# Designing a nanobody against a PqqD family protein

Target, a PqqD family protein from Mediterraneibacter: MKKEKGYILKRIADEYNIFPCGEKAEETQEVLTLSESAAWIYEHVEEADSVKVLAELLSEEYGIRAEEVLQDVQEVIDFLQEKGIVSPF

Starting nanobody binder, numbered sequentially: QVQLVESGGGLVQAGGSLRLSCTASGRTSTILVVAWFRQAPGKEREFLATVIWHKDTTYYMDSVKGRFTISRDKGKNTVYLQMDSLKPEDTAVYYCTATIVTVFPEEYWGQGTQVTVSS

Predicted complex (target, then binder):
């Protein structure tokens, strides 16, 4: 998957926030506050070509079985795609 | 959803030991990390230690390192905090929290268990 250009992820006061920047900031002012796990997924989206691979990356990092987290990862990705922050497959 | 219940608090003499329990229920297979916090009267919550739920990887703040130990019982969905060499300054309500995979920040906290360390 690809991160859309014109966004940055920043940790501010134990919150993870995605800000529009550059030309994107002229189009939107929306700041998205994410969970730590959603921020982790966002930072790793370009390492994966599917939600299944993202879940496998989580499994490697946290020891969780990928099948136990697949739907939750899908929900994170669906949200980010809906907001136009990551590109559809 | 995940629910957490702390137990094992009580009154103990300085230098003594206690073992706290944090028992999880609900969608516990989706838990990534469990953390322990405490809050003394009139003070802010203080982060103490964390464990990766599906691994035995732990991290401790310097204030408790060497005195507090996290372990877990894989069969009981329970994380323990073994507290040794207790000091009056450890007097607080102790809380556990859980992190799961979610879009937005969510708080999964137990109701807390009181630990009182007397001189």
């Amino acid at each position: 998957m690809k991160k859309e250009k014109g966004y940055i992820l920043k940790r501010i006061a134990d919150e993870y926030n995605i800000f529009p920047c550059g030309e994107k900031a002229e189009e939107t002012q929306e700041v998205l506050t994410l969970s730590e796990s959603a921020a982790w997924i966002y930072e790793h989206v370009e390492e994966a070509d599917s939600v299944k691979v993202l879940a496998e990356l989580l499994s490697e990092e946290y020891g969780i079985r990928a099948e136990e987290v697949l739907q939750d990862v899908q929900e994170v990705i669906d949200f980010l795609q809906e907001k136009g922050i990551v590109s559809p497959f | 959803q995940v629910q957490l219940v702390e137990s094992g608090g009580g009154l103990v003499q300085a230098g003594g030991s206690l073992r706290l329990s944090c028992t999880a229920s609900g969608r516990t297979s989706t838990i990534l990390v469990v953390a322990w916090f405490r809050q003394a009267p009139g003070k802010e919550r203080e982060f103490l230690a964390t464990v990766i739920w599906h691994k035995d990887t732990t991290y401790y703040m310097d204030s408790v390192k060497g005195r507090f130990t996290i372990s877990r019982d894989k069969g009981k969905n329970t994380v323990y905090l073994q507290m040794d060499s207790l000091k009056p300054e450890d007097t607080a309500v102790y809380y556990c929290t859980a992190t799961i995979v979610t879009v937005f920040p969510e708080e999964y906290w137990g109701q807390g268990t009181q630990v009182t360390v007397s001189s």

Nothing here is measured experimentally: all structures and binding effects are computational predictions.

## The CDR1 and CDR3 contacts

Problem: How does the binder replacement Thr30→Ala affect the bound state?

Solution: It is predicted to stabilise it, and this mutant becomes the current lead. In CDR1, Thr30 only grazes target Ile64, Glu68 and Asp72, whereas alanine rests against Glu68. Binder Arg27 gains a hydrogen bond to that glutamate's backbone, and binder Val101 meets target Ser37. The smaller side chain may let the loops settle closer.

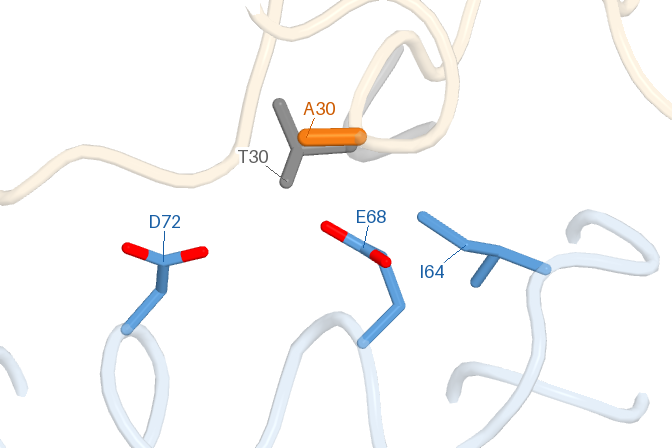
Thr30→Ala near target Ile64, Glu68 and Asp72, with the old side chain gray, the new one orange and target residues blue. Each close-up shows one of several predicted models, with close polar atoms joined by dashes; the description keeps to bonds found in a majority of the models.

Problem: Is Arg27→Lys/Val103→Leu beneficial, detrimental or neutral?

Solution: Strongly detrimental, by prediction. Binder Arg27 forms salt bridges with target Glu68 and Asp72, but lysine merely brushes Glu68, suggesting that positive charge needs arginine's reach and broad tip here. In CDR3, Leu103 still lies against target Val76 and Phe79, though either replacement could contribute to the loss.

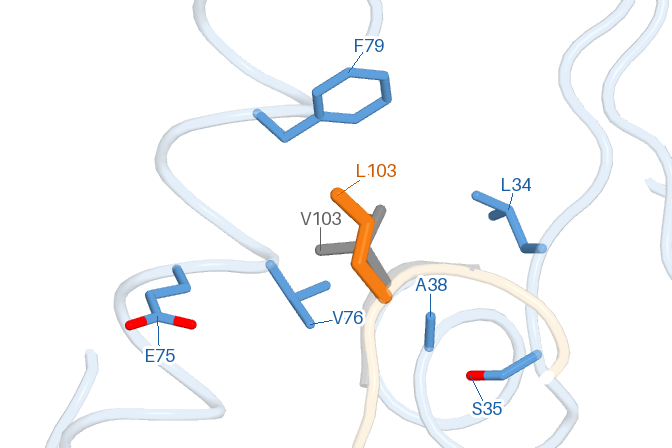
Val103→Leu beside target Ser35, Val76 and Phe79.

Problem: Does Leu32→Tyr/Thr102→Trp make the association less stable?

Solution: Yes, the predicted association is far less stable. In the current lead, Leu32 sits against target Tyr62 and Ile64, and the Thr102 backbone hydrogen-bonds to target Ser35 and Ser37. Bulky rings might crowd these sites, but the mutant cannot be placed reliably.

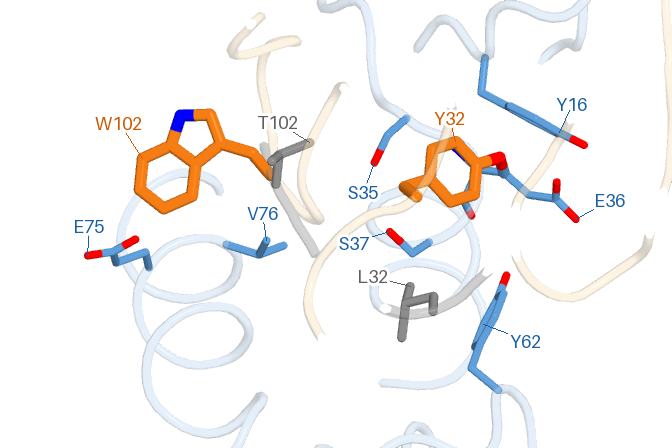
Leu32→Tyr/Thr102→Trp with target Ser35, Ser37 and Tyr62.

Problem: How does Ser29→Thr change affinity for the target?

Solution: Predicted affinity is about the same, so the current lead stays. Both side chains touch target Glu68 and hydrogen-bond to it. The shared hydroxyl seems to be the useful part, with the added methyl simply tolerated.

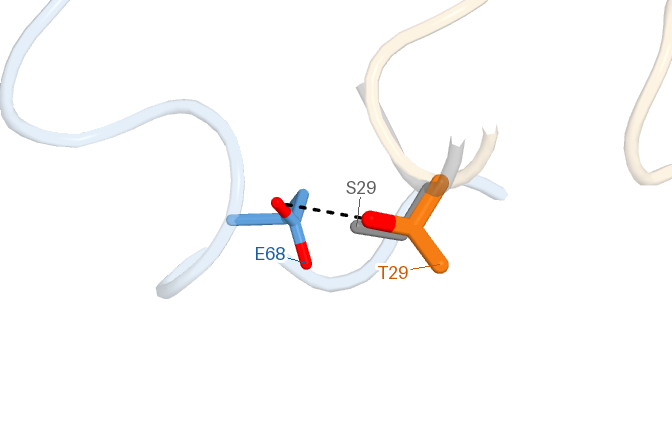
Ser29→Thr beside target Glu68.

Problem: How would you characterise the impact of Thr102→Ser on the bound state?

Solution: The modelled bound state is essentially unaltered, and the replacement is not kept. The hydrogen bonds to target Ser35 and Ser37 come from the binder's backbone, which probably explains why losing a side-chain methyl matters little.

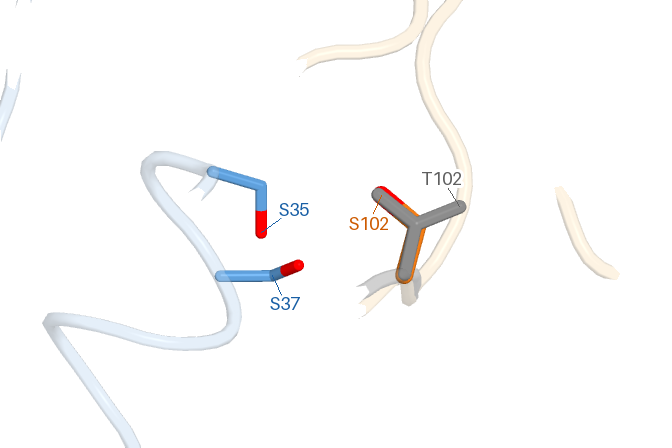
Thr102→Ser with target Ser35 and Ser37.

## The target's hydrophobic patch and nearby acids

Problem: Which label fits Arg27→Asp/Ile52→Val/Val101→Phe/Val103→Pro: beneficial, detrimental or neutral?

Solution: Severely detrimental in the prediction, with no trustworthy pose. Aspartate puts negative charge where Arg27 pairs with target Glu68 and Asp72, and phenylalanine may overfill Val101's space beside target Val69. Proline removes a backbone NH near target Ser35, while Val52 shortens a CDR2 side chain lying on target Tyr62. Their separate effects are unknown.

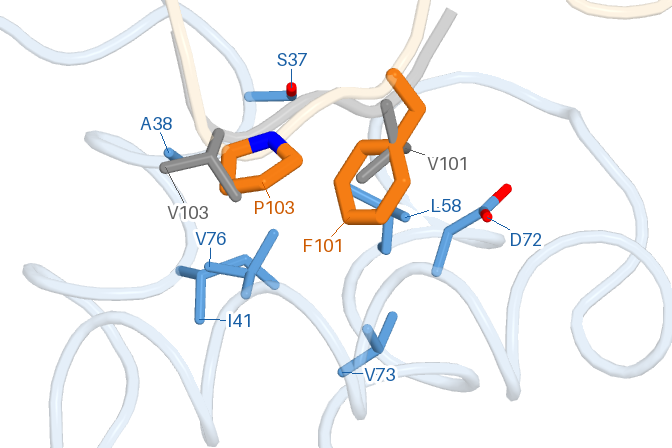
Val101→Phe/Val103→Pro among target Ser37, Leu58, Asp72 and Val76.

Problem: Does Ile100→Thr/Val103→Ile make the association less stable?

Solution: No, it is predicted to become more stable, and this mutant is now the current lead. Binder position 100 only skims target Ser37 before and after. Ile103 keeps the backbone hydrogen bond with target Ser35 and the packing on Val76 and Phe79, and also reaches target Glu75. Its extra carbon may fill the site better, although neither replacement is tested alone.

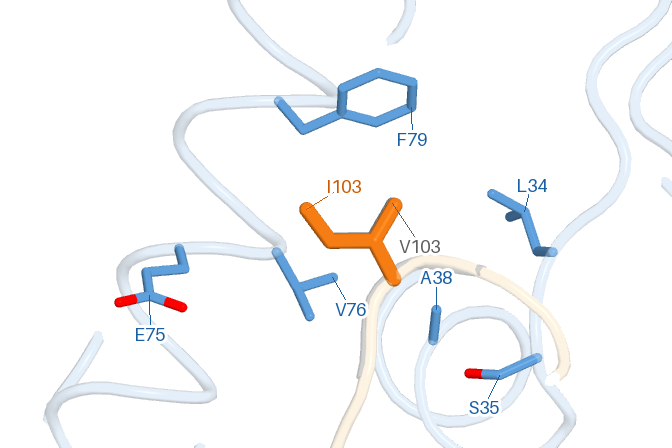
Val103→Ile beside target Ser35, Glu75, Val76 and Phe79.

Problem: What does Ser29→Asp/Leu32→Ile do to affinity?

Solution: It is expected to lower it greatly. Where Ser29 hydrogen-bonds to target Glu68, aspartate brings two negative charges together, and binder Arg27 loses its bond to that glutamate's backbone. Ile32 still meets target Tyr62 and Ile64. Repulsion is a plausible cause, but isoleucine's different branching could also matter.

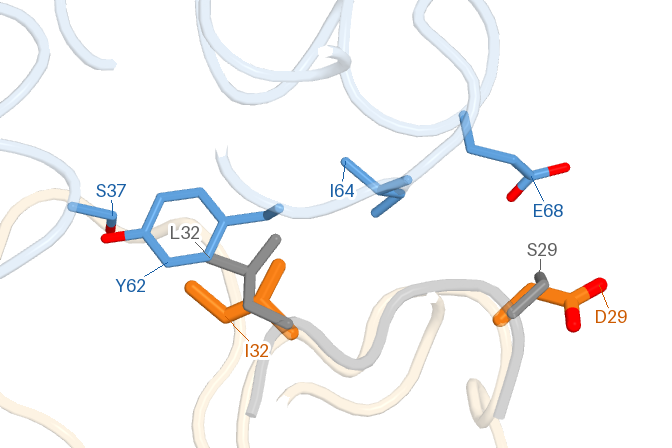
Ser29→Asp/Leu32→Ile with target Tyr62, Ile64 and Glu68.

Problem: How does the bound state respond to Ile52→Pro/Val101→Ile/Ile103→Pro/Phe104→Tyr?

Solution: It is heavily destabilised in the model. Binder position 52 loses target Tyr62, and position 103 loses target Glu75. Ile101 trades target Ser37 for Val73, while Tyr104 stays on target Phe79. CDR1 also loses its salt bridge to target Glu68 and Ser29's hydrogen bond, suggesting that the disturbance spreads between loops.

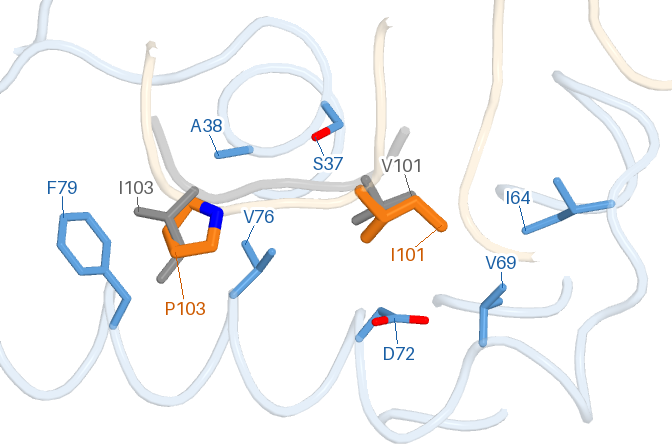
Val101→Ile/Ile103→Pro near target Val69, Asp72, Val76 and Phe79.

Problem: Is Ile31→Lys/Val101→Ile/Ile103→Leu/Phe104→Gly beneficial, detrimental or neutral?

Solution: It is computed to be highly detrimental. Binder Ile31 hardly contacts target Ile64, but the other three positions cover target Val69, Val76 and Phe79. Reshaping two side chains and deleting a ring may spoil that hydrophobic fit, though the mutant's pose is too uncertain to tell.

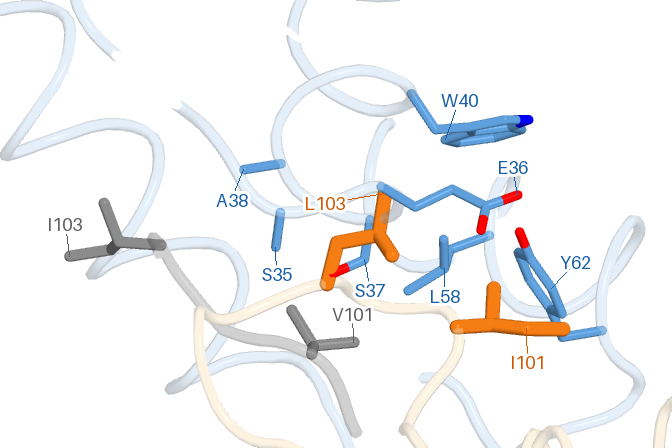
Val101→Ile/Ile103→Leu laid onto the earlier design's pose, near target Ser35, Ser37, Leu58 and Tyr62.

## Around target Glu68 and Asp72

Problem: Does Arg27→Phe/Phe104→Leu make the association less stable?

Solution: Yes, much less stable, as predicted. Uncharged Phe27 cannot replace the salt bridges to target Glu68 and Asp72 and finds no lasting contact. Leu104 leaves target Phe79 and only grazes target Thr33 and Ser35. The mutant thus gives up both charge pairing and aromatic packing.

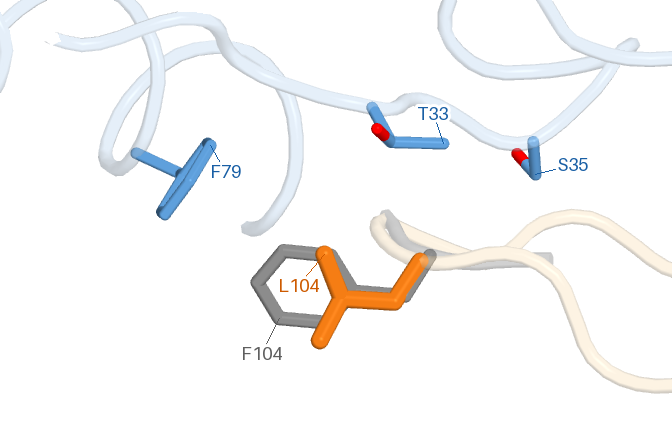
Phe104→Leu with target Thr33, Ser35 and Phe79.

Problem: How does Ala30→Ser/Val101→Leu change affinity?

Solution: Predicted affinity falls sharply. Ser30 loses alanine's light contact with target Ile64 and Glu68, and Leu101 exchanges target Ser37 for Leu58. Binder Arg27 and Ser29 both lose their bonds to target Glu68. Either larger side chain might nudge CDR1 out of position.

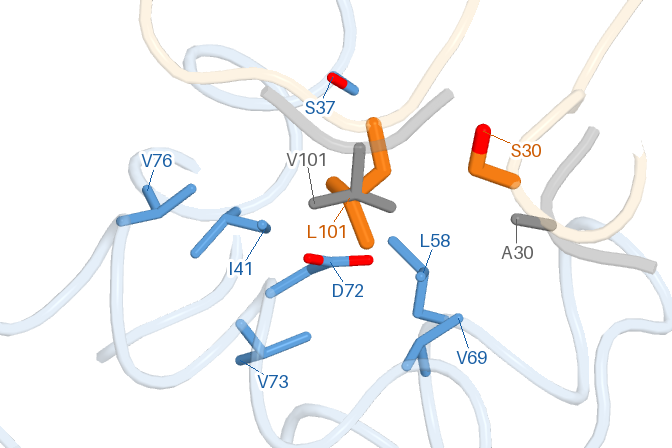
Ala30→Ser/Val101→Leu with target Ser37, Leu58, Val69 and Asp72.

Problem: What is the impact of Ala30→Arg/Phe104→Leu on the bound state?

Solution: The computed bound state is greatly destabilised. Unlike alanine, Arg30 forms a salt bridge with target Asp72 and bonds to the target's Glu68 backbone, but binder Arg27 loses its bonds to both. The arginines appear to compete for the same partners. Leu104 again loses target Phe79, which may add to the cost.

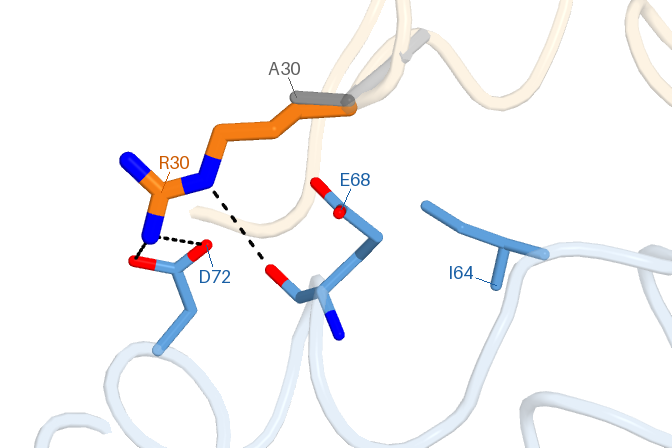
Ala30→Arg beside target Ile64, Glu68 and Asp72.

## CDR3 along target Ser35, Ser37 and Phe79

Problem: Which label fits Ser29→Thr/Thr99→Lys/Thr102→Ser/Glu107→Asp: beneficial, detrimental or neutral?

Solution: Beneficial, by prediction, and all four replacements enter the current lead. Thr29 and Ser102 preserve their hydrogen bonds, and each is neutral alone in an earlier lead. Lys99 lightly touches target Glu36, where threonine has no lasting contact, while binder position 107 has none in either form. Attraction between lysine and glutamate may help, but so faint a contact does not fully explain the gain.

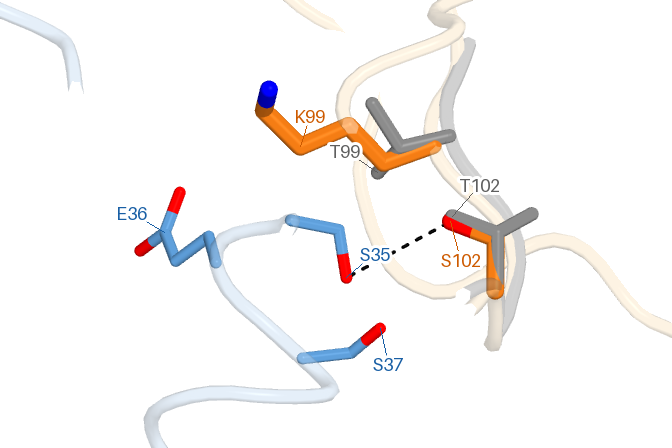
Thr99→Lys/Thr102→Ser beside target Ser35, Glu36 and Ser37.

Problem: Does Leu32→Ile/Ser102→Asp/Ile103→Thr/Phe104→Ile make the association less stable?

Solution: Yes, it is predicted to be far less stable, and no dependable pose emerges. Asp102 brings charge to the stretch that bonds to target Ser35 and Ser37. Thr103 offers a hydroxyl to hydrophobic target Val76 and Phe79, and the isoleucines reshape side chains lying on target Tyr62 and Phe79. Any of these could hurt.

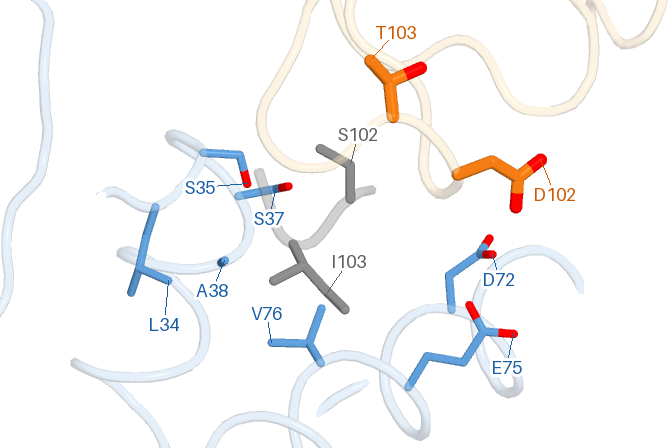
Ser102→Asp/Ile103→Thr laid onto the earlier design's pose, near target Ser35, Ser37, Glu75 and Val76.

Problem: What does Val101→Ile/Phe104→Tyr do to affinity?

Solution: It lowers the expected affinity. Ile101 adds target Ser37 and Leu58 to valine's contacts with Val69 and Asp72, and Tyr104 remains on target Phe79, but binder Ile103 loses target Glu75. The added bulk may shift CDR3, so more contacts need not mean a better fit.

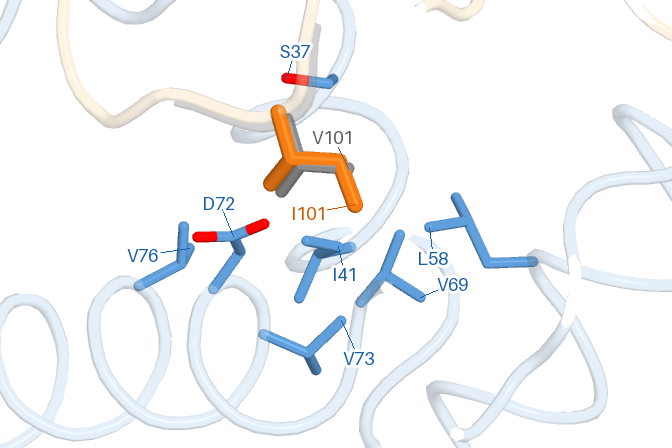
Val101→Ile among target Ser37, Leu58, Val69 and Asp72.

Problem: How does Leu32→Ile/Phe104→Gly affect the bound state?

Solution: The model shows it strongly destabilised. Ile32 retains target Tyr62 and Ile64, whereas Gly104 loses target Phe79 and only skims target Thr33, Leu34 and Ser35. Removing the ring and loosening the loop is a likely reason, although Ile32 appears only in mutants that fare poorly.

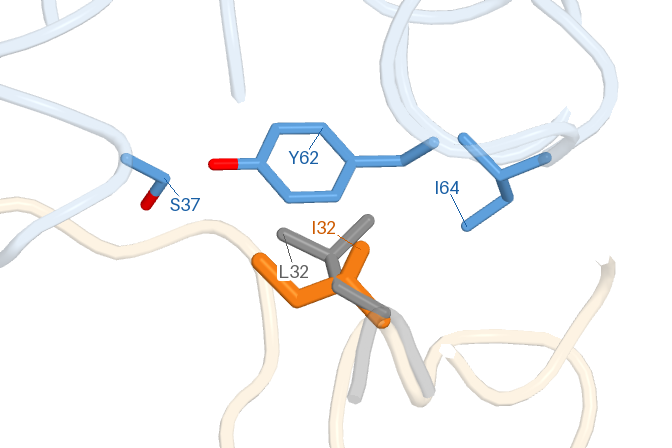
Leu32→Ile with target Ser37, Tyr62 and Ile64.

Problem: Is Thr29→Arg/Ile52→Tyr/Val101→His/Ile103→Leu beneficial, detrimental or neutral?

Solution: Very detrimental, according to the prediction. Arg29 removes the hydroxyl that bonds to target Glu68, and Tyr52 adds bulk beside target Tyr62. His101 brings a polar ring to target Val69, while Leu103 changes the branching against target Val76. Without a reliable pose, the cause remains open.

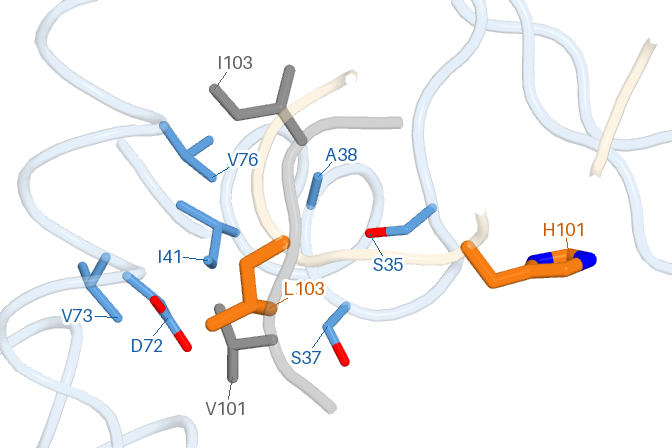
Val101→His/Ile103→Leu near target Ser35, Ser37, Asp72 and Val76.

## The whole interface

The best design carries Ser29→Thr/Thr30→Ala/Thr99→Lys/Ile100→Thr/Thr102→Ser/Val103→Ile/Glu107→Asp. It is predicted to bind far better than the starting nanobody, and its interface is modelled with confidence.

Final sequence: QVQLVESGGGLVQAGGSLRLSCTASGRTTAILVVAWFRQAPGKEREFLATVIWHKDTTYYMDSVKGRFTISRDKGKNTVYLQMDSLKPEDTAVYYCTAKTVSIFPEDYWGQGTQVTVSS

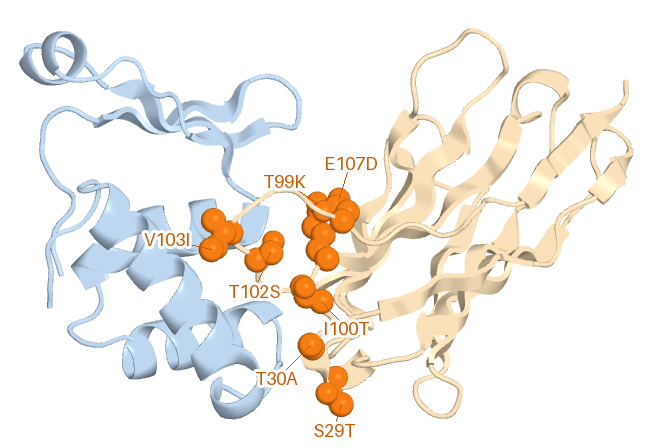
The final complex, with the target pale blue, the binder pale orange and side chains that differ from the start as orange spheres.

In CDR1, the predictions favor arginine at 27 to pair with target Glu68 and Asp72, supported by serine or threonine at 29 and a small alanine at 30. Binder Leu32, Val33, Ile52, His54 and Lys55 supply packing around target Tyr62, Gly63 and Ile64.

In CDR3, they favor compact valine at 101 against target Val69, and serine or threonine at 102, whose backbone bonds to target Ser35 and Ser37. Isoleucine at 103 and phenylalanine at 104 cover the target's Val76 and Phe79 patch, and binder Pro105 rests on the loop holding target Leu34. Binder Ile103 and Lys99 are supported only in combination with other replacements.

The predictions argue against acidic side chains facing target Glu68, a second arginine competing with binder Arg27, extra bulk at binder positions 101 and 102, and loss of the ring at 104. These warnings all come from mutants with several replacements, so each is an inference.